# Designing an antibody Fv against a Collinsella HPr domain-containing protein

The target, an HPr domain-containing protein from Collinsella: MIKFQHLIEAEEGLHARPVADVAYTLNKCSSDVQITFNGKTASGRDLMEMLGLNANKGDLIDVLIVGGNEEETKEALLKVLP

The starting Fv, with heavy (HC) and light (LC) chains each numbered sequentially: VH: EVKLEESGGGLVQPGGSMKLSCVASRFPLDRVYMNWVRQSPEKGLEWVAQIDTELNDYATHYAESVKGRFTISRDDSKSSVYLQMNNLRAEDTGIYYCTGMVLLNWGQGTLVTVSA VL: DIVMTQAAPSVPVTPGESVSISCRSSKSLVNSEGKTLLYWFLQRPGQSPQLLIYRASKQVSGVPDRFSGSGSGTAFTLRISRVEAEDVGVYYCMQSLEFPYTFGAGTKLELK

The predicted pose of the binder on its target:
């Protein structure tokens, strides 16, 4: 499994377009991805769960990647994380 | 701001045709499935059709009441969804909403009136 | 098709009171992942429907805390604590477990 922290830099935060891009990307990937912020955990394939995290510019999110081609998933995910 | 704007509604005779458009601004239309939902006093809210993304081969789904008469389509390059309505009936009268992001975002609706 | 039933067509309420709105489905709304695919909308006069609650009990960001959803399987409740004038409108439940997506007939919340 792969764990890392990601600092949200985009003005939109983890909302609307970024959330849609993440979910779309991860539905093409073989790994399960969880994003945790402020004690809430969301599946990276689930738009509504990720919106519910309320993560914004300047927030630090925890990312967990499990199973499948974990390095490919991380590479793809980093291209779309805000 | 996120915005969905429907257009193309109006008055049409039974048996006629009409095409509705929905244009998105600051909305990730190319990444999410989109729906048309209509509303009338007699039937309330009624889901009409859905079109999925390129990832799912633009799969379409229709309510039985419109199957064979309505066609949902999308143009991701124009951030738009369409509803082609043929052989319209009086019971198709209502306000048609474009909606997406798991029915989180709704347009203001466009009125379709099918009357002789 | 899954039938969604809202038994009460209207509910009168005095501002500041709490109210519950019921919805029943003809079939369990729990999917293979254990998620309950039940949604609550408010349509205020002259406006488009607004999503309040998703997955039976989860609040959409920005929706006041006085709105809460509960229930599982086939029976669901939307609770509105300390009703305000802006809460007037028609409340709909909806399922997205199966096509066609289906809505309840609505429950109108009216101030006395």
């Amino acid at each position: 499994m792969i764990k890392f922290q990601h600092l949200i830099e985009a003005e939109e935060g983890l909302h609307a377009r970024p959330v849609a891009d993440v979910a779309y990307t991860l539905n093409k990937c073989s790994s399960d991805v969880q994003i945790t912020f402020n004690g809430k955990t969301a599946s990276g394939r689930d738009l509504m769960e990720m919106l519910g995290l309320n993560a914004n510019k300047g927030d630090l999110i925890d990312v967990l990647i499990v199973g499948g081609n974990e390095e490919e998933t991380k590479e793809a995910l980093l291209k779309v994380l805000p | 701001e996120v915005k969905l704007e429907e257009s193309g509604g109006g008055l049409v005779q039974p048996g006629g045709s009409m095409k509705l458009s929905c244009v998105a601004s600051r909305f990730p239309l190319d990444r999410v499935y989109m729906n048309w939902v209509r509303q009338s006093p007699e039937k309330g809210l009624e889901w009409v059709a859905q079109i999925d993304t390129e990832l799912n081969d633009y799969a379409t789904h229709y309510a039985e009441s419109v199957k064979g008469r309505f066609t949902i389509s999308r143009d991701d390059s124009k951030s738009s969804v369409y509803l082609q309505m043929n052989n319209l009936r009086a019971e198709d009268t209502g306000i048609y909403y474009c909606t997406g992001m798991v029915l989180l975002n709704w347009g203001q609706g466009t009125l379709v009136t099918v009357s002789a | 098709d899954i039938v969604m039933t809202q038994a009460a067509p209207s509910v009168p309420v005095t501002p500041g009171e709490s109210v519950s709105i019921s919805c029943r489905s003809s079939k369990s709304l729990v999917n293979s992942e254990g998620k309950t695919l039940l949604y609550w909308f408010l349509q205020r006069p002259g406006q488009s429907p607004q999503l309040l609650i998703y997955r039976a009990s989860k609040q959409v960001s920005g929706v006041p805390d006085r709105f809460s959803g509960s229930g599982s399987g086939t029976a669901f409740t939307l609770r509105i604590s300390r009703v305000e004038a802006e809460d007037v409108g028609v409340y709909y439940c909806m399922q997205s477990l199966e096509f066609p997506y289906t809505f309840g007939a609505g429950t109108k919340l009216e101030l006395k």

Every structure and binding effect here is computed, and none has been measured.

1. Do HC P28D and LC R55T send predicted binding up, send it down or leave it flat? In the starting design, our baseline, HC Pro28 in CDR-H1 rests on the target's helical Ala16, Arg17 and Ala20, while LC Arg55 in CDR-L2 forms a salt bridge with target Asp46. Down, and far down, says the prediction. The variant cannot be placed reliably on the target, perhaps because it gives up a snug ring and a charge pair at once.

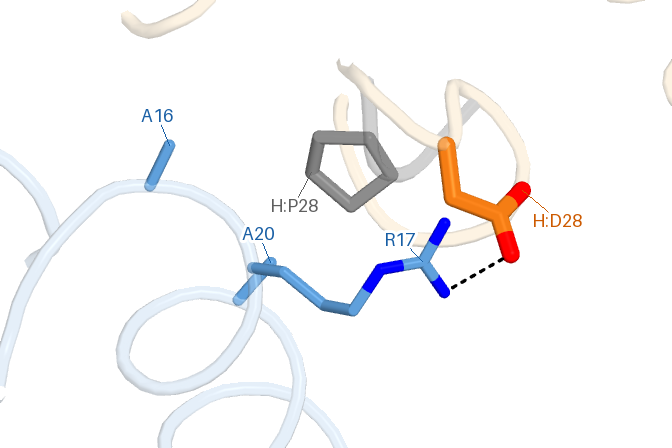
HC P28D beside target Ala16, Arg17 and Ala20, with the old side chain in gray, the new one in orange and target residues in blue. Dashes in these pictures mark polar contacts in a single prediction; the text goes by what most predictions agree on, which may be fewer bonds.

2. Would HC D30E with HC V102E be expected to raise or lower predicted binding? Asp30 pairs with target Arg17, and Val102 in CDR-H3 leans on target Met48. Raise it, most likely, so this variant becomes the baseline. Glu30 keeps the salt bridge, and its extra length may ease the pairing. Glu102 still touches Met48 but brings a negative charge near target Asp46, so the contacts do not clearly explain the gain.

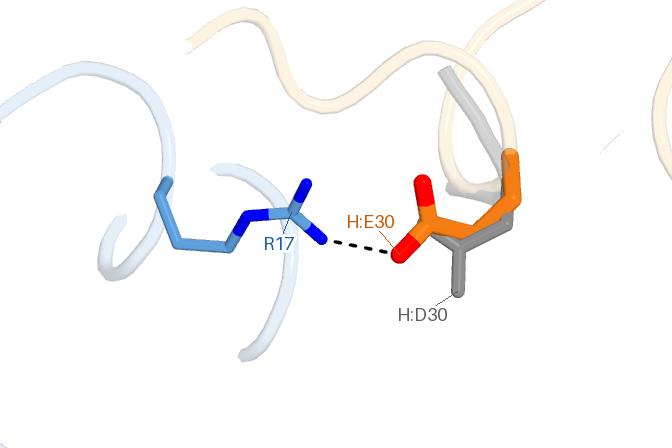
HC D30E beside target Arg17.

3. Which is predicted to bind more strongly, the baseline or a variant with HC L29F, D52G and L55Q plus LC S61N? HC Leu29 and Asp52 make no lasting contact. HC Leu55 in CDR-H2 lies against target Tyr24 and Lys28, its backbone hydrogen-bonding to Tyr24, and LC Ser61 hydrogen-bonds to target Asn54. The variant is predicted to be stronger and becomes the baseline. Gln55 packs against Tyr24 and hydrogen-bonds to its backbone and to target Asn27, while Asn61 bonds to the backbone of target Leu51. Phe29 grazes target Arg17, Gly52 makes no steady contact, and HC Thr53 leaves Tyr24. The two amides plausibly help by satisfying exposed polar groups, though four changes share the credit.

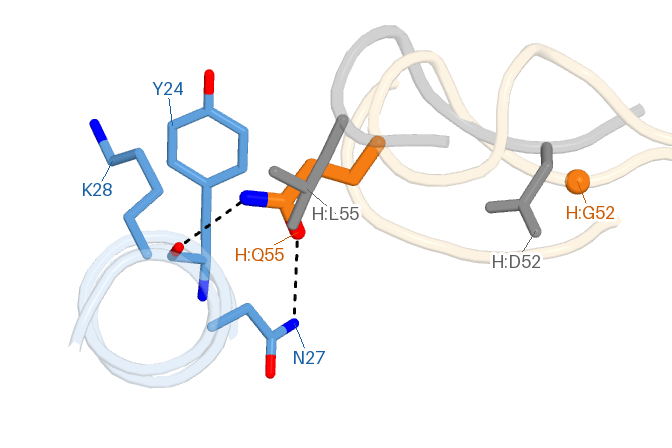
HC L55Q and D52G, with target Tyr24, Asn27 and Lys28.

4. Does a variant with HC F29L and LC R55W retain, exceed or fall short of the baseline's predicted binding? Phe29 only brushes target Arg17, whereas Arg55 now bridges both Asp46 and Glu49 on the target. It falls far short in the prediction. Leu29 loses touch, and Trp55 lies against the two acids with no charge to offer them. The lost salt bridges are the likelier cause.

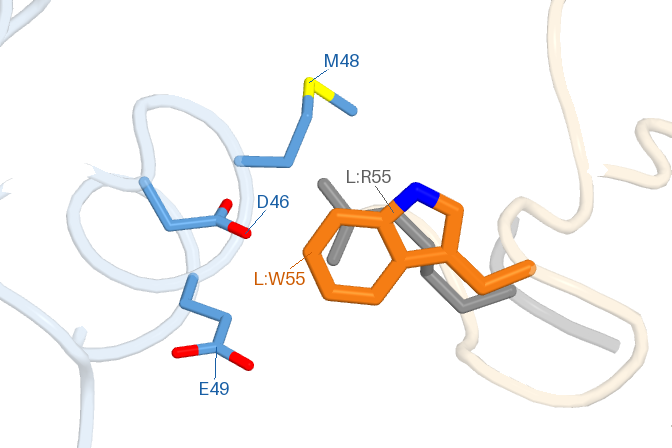
LC R55W beside target Asp46, Met48 and Glu49.

5. Up, down or flat: what do HC L103G and LC Q59R do to computed binding? Neither Leu103 in CDR-H3 nor Gln59 in CDR-L2 touches the target steadily. Up, by prediction, and both changes join the baseline. The new residues make no steady contact either, although LC Asn61 now settles against target Asn54. The effect may be indirect, through loop shape or added positive charge, but the contacts leave it unexplained.

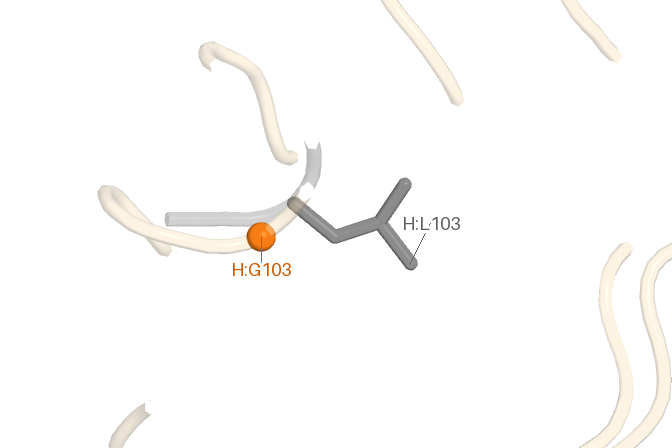
HC L103G, with no target residue near enough to be drawn.

6. Should HC R31Y, Q55L and M101F with LC N61S raise or lower predicted binding? Arg31 lies on target Ala20 and Tyr24, Met101 touches target Leu47, and Gln55 and Asn61 hold the hydrogen bonds they gained earlier. Lower it, as modelled, and by a lot. Tyr31 adds a hydrogen bond to target Asp21, Phe101 also reaches target Leu51, and Ser61 bonds to target Asn54. However, Leu55 merely packs against target Tyr24 and Asn27, and the bond to the Leu51 backbone is gone. The new contacts seem not to repay the loss of the amides and of Arg31.

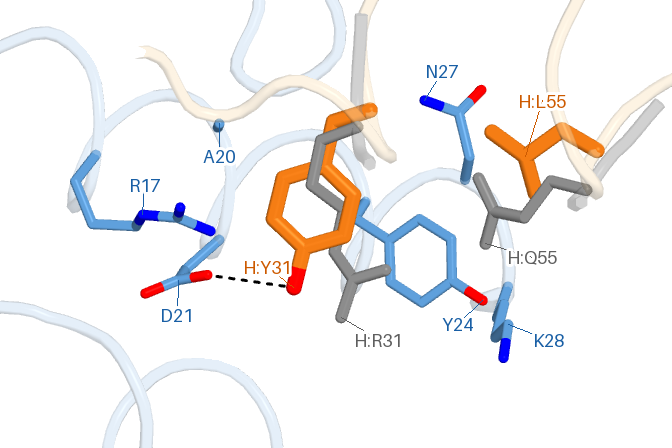
HC R31Y and Q55L, with target Arg17, Ala20, Asp21, Tyr24, Asn27 and Lys28.

7. How do HC Q55L and LC N61S alone rank against the baseline? Gln55 hydrogen-bonds to target Tyr24 and Asn27, and Asn61 to target Leu51. The baseline is predicted to bind more strongly. Leu55 lies against target Tyr24, Asn27 and Lys28 without hydrogen bonds, and Ser61 scarcely reaches target Asn54. Elsewhere, HC Glu54 gains a bond to Tyr24, and HC Glu30 nears the like charge of target Asp21. This supports the amides as a pair, and the milder drop suggests that R31Y, M101F or both added to the previous variant's loss.

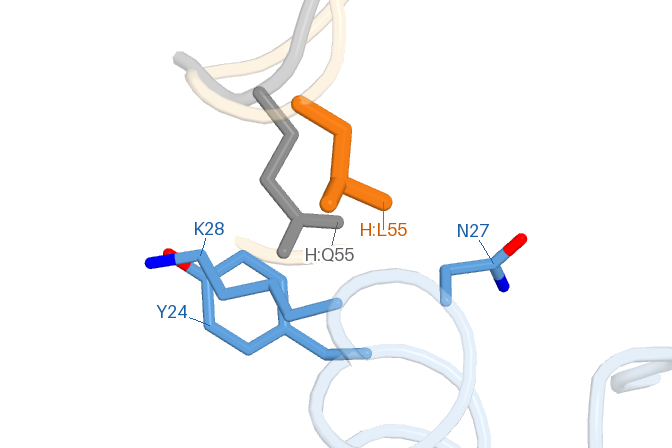
HC Q55L beside target Tyr24, Asn27 and Lys28.

8. With HC F27T, R31S and L104I plus LC R55S, is the baseline's predicted binding retained, exceeded or missed? On the target, Phe27 grazes Arg17, Arg31 covers Ala20 and Tyr24, Leu104 touches Met48, and Arg55 pairs with Asp46 and Glu49. Missed by a wide margin, according to the prediction. No dependable binding arrangement emerges. Cutting two long arginines down to serine probably sacrifices both packing and charge pairing.

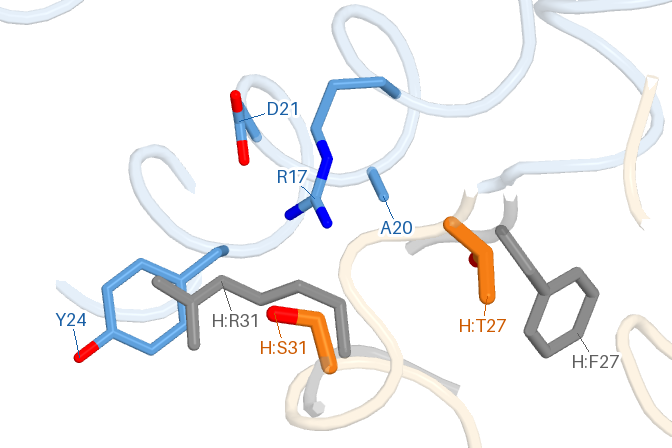
HC R31S and F27T, laid onto the baseline's pose, with target Arg17, Ala20, Asp21 and Tyr24.

9. Does computed binding go up, go down or stay flat with HC L104K and LC R55K? Leu104 sits on target Met48, and Arg55 bridges target Asp46 and Glu49. Down, as modelled. Lys55 keeps both bridges and Lys104 touches target Met48 and Leu51, but LC Lys58 loses its own salt bridge to Glu49. Lysine may organize this charged cluster less well than arginine, or a charge at HC 104 may suit its greasy neighbors poorly.

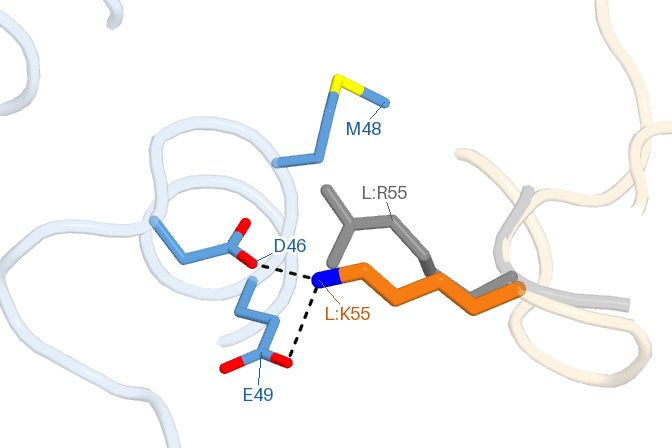
LC R55K beside target Asp46, Met48 and Glu49.

10. Would HC E54D and Q55Y with LC K35Y and N61L be expected to strengthen or weaken binding? On the target, Glu54 skims Tyr24, Gln55 bonds to Tyr24 and Asn27, Lys35 in CDR-L1 bridges Asp46 and Glu49, and Asn61 bonds to Leu51. Weaken it greatly, the prediction says. Asp54 gains packing and a hydrogen bond with Tyr24, but both new tyrosines hardly reach the target, and Leu61 only rests on target Asn54. LC Arg55 and Lys58 also let go of Glu49. Dismantling so much of the polar network probably outweighs one new bond.

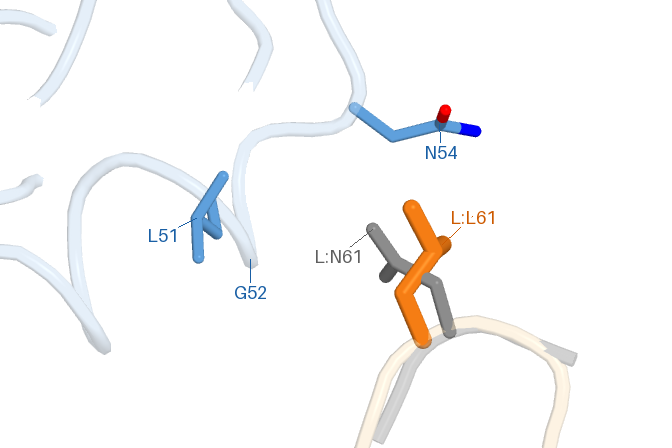
LC N61L, with target Leu51, Gly52 and Asn54.

11. Which is predicted to be the stronger binder, the baseline or the HC F27Q and P28W variant? Phe27 lightly touches target Arg17, and Pro28 fits against target Ala16, Arg17 and Ala20. The baseline, by a large predicted margin. Trp28 meets the same three residues and the backbone of Gln27 hydrogen-bonds to Arg17, so the contacts do not account for the loss. Proline's rigidity or phenylalanine's bulk may help hold CDR-H1 in shape.

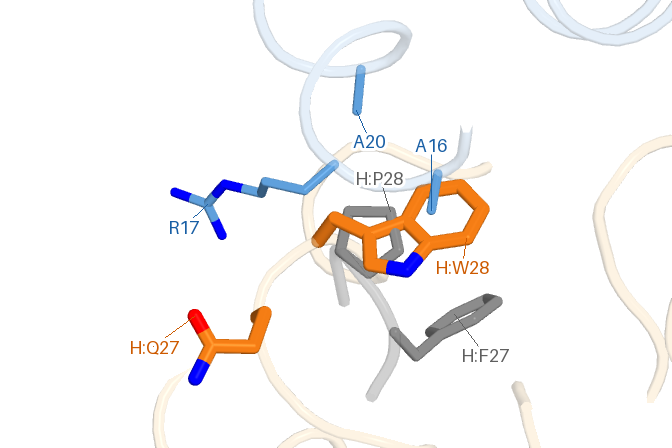
HC P28W and F27Q, with target Ala16, Arg17 and Ala20.

12. Do HC E102G and LC K35Y match, exceed or fall short of the baseline? Glu102 touches target Met48 close to the like charge of target Asp46, and Lys35 pairs with Asp46 and Glu49. They are predicted to fall far short, with no trustworthy placement on the target. Any relief from repulsion is apparently outweighed by losing the lysine's salt bridges, the packing at HC 102, or both.

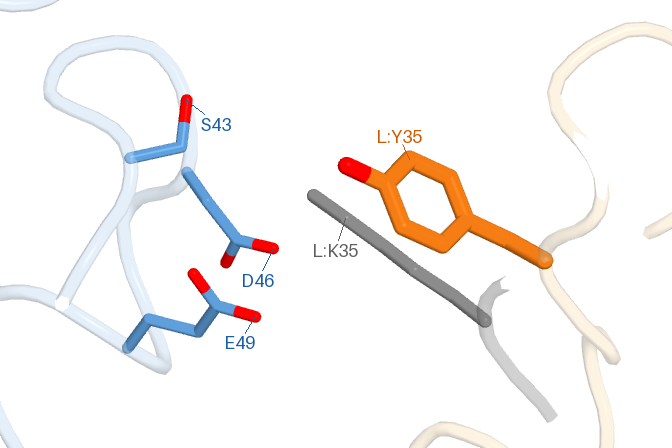
LC K35Y, with target Ser43, Asp46 and Glu49.

13. Is modelled binding up, down or flat with HC R31Y and LC K58R? Arg31 lies along target Ala20 and Tyr24, and Lys58 pairs with target Glu49. Sharply down in the prediction. Tyr31 keeps the packing and bonds to target Asp21, while Arg58 keeps the bridge, so the contacts offer no explanation. Both variants containing R31Y fare badly, which casts suspicion on it without isolating it.

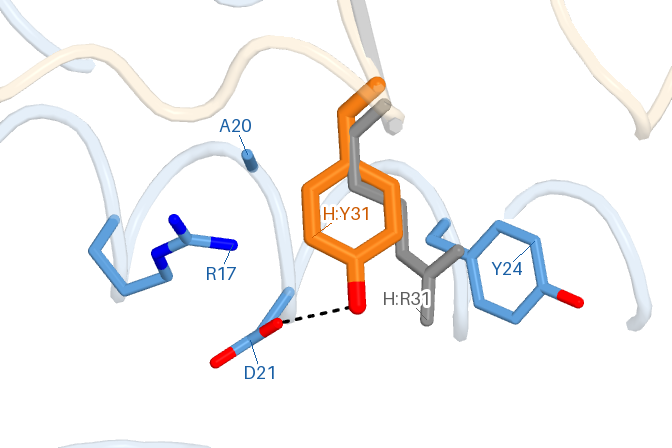
HC R31Y, with target Arg17, Ala20, Asp21 and Tyr24.

14. Are HC F29L, E30R and R31T with LC K35P likely to raise or lower predicted binding? On the target, Phe29 brushes Arg17, Glu30 pairs with it, Arg31 covers Ala20 and Tyr24, and Lys35 bridges Asp46 and Glu49. Lower it steeply, by prediction. The modelled complex is too uncertain to show contacts. Arg30 would face another positive charge and Pro35 cannot form salt bridges, so charge pairing probably suffers on both chains.

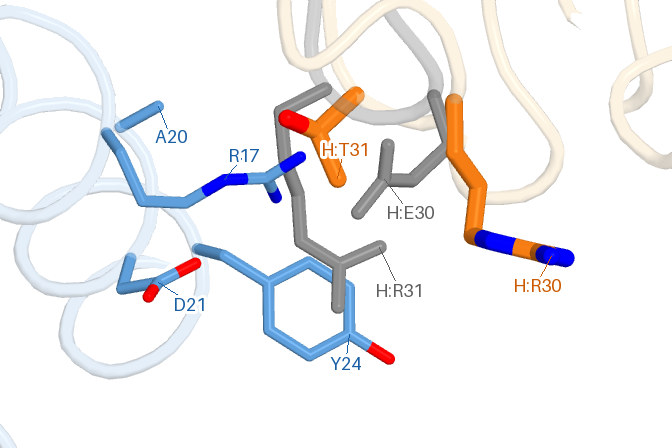
HC R31T and E30R, laid onto the baseline's pose, with target Arg17, Ala20, Asp21 and Tyr24.

15. Which ranks higher, the baseline or HC P28E and R31I with LC K58A and N61T? Pro28 and Arg31 lie along the target helix from Ala16 to Tyr24, Lys58 bridges target Glu49, and Asn61 bonds to target Leu51. The baseline is predicted to bind far more strongly. The variant finds no convincing position, plausibly because four contacting residues are disturbed together.

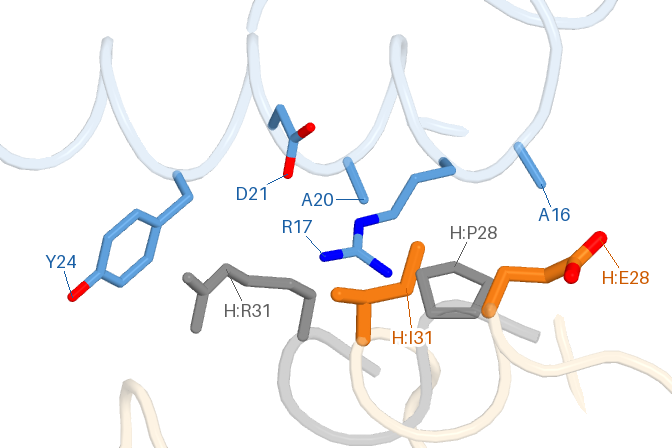
HC R31I and P28E, with target Ala16, Arg17, Ala20, Asp21 and Tyr24.

The best design overall is variant 5, which carries HC L29F, D30E, D52G, L55Q, V102E and L103G with LC Q59R and S61N. Its interface is modelled with confidence, and it is predicted to bind far better than the starting design.

Its sequence: VH: EVKLEESGGGLVQPGGSMKLSCVASRFPFERVYMNWVRQSPEKGLEWVAQIGTEQNDYATHYAESVKGRFTISRDDSKSSVYLQMNNLRAEDTGIYYCTGMEGLNWGQGTLVTVSA VL: DIVMTQAAPSVPVTPGESVSISCRSSKSLVNSEGKTLLYWFLQRPGQSPQLLIYRASKRVNGVPDRFSGSGSGTAFTLRISRVEAEDVGVYYCMQSLEFPYTFGAGTKLELK

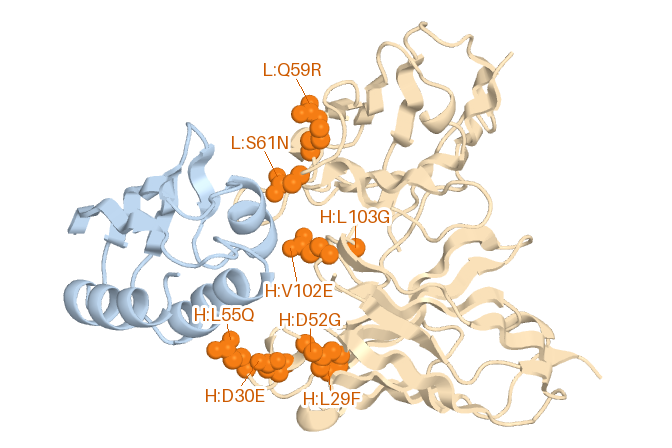
The final complex, with the target in pale blue, the binder in pale orange and side chains that differ from the start as orange spheres.

So what does this target want? Because changes always came in groups, the case for any single position is an inference. Along the target helix from Ala16 to Asn27, the predictions favor a compact proline at HC 28, a glutamate at HC 30 facing Arg17, and a long arginine at HC 31 across Ala20 and Tyr24. They also favor hydrogen-bonding amides at the edges, with HC Gln55 meeting target Tyr24 and Asn27, and LC Asn61 meeting the backbone of target Leu51.

For the target's acidic Asp46 and Glu49, the predictions favor a positive cluster of LC Lys35, Arg55 and Lys58. Next to it, target Leu47 and Met48 take packing from HC Met101, Glu102 and Leu104 and from the framework residue LC Tyr54, which also hydrogen-bonds to the Met48 backbone. The predictions weigh against neutralizing the positive cluster, replacing HC Pro28 or Arg31, and trading the amides for leucine or serine. They also discourage swapping these contact residues for large aromatics, even when the swap appears to add a contact.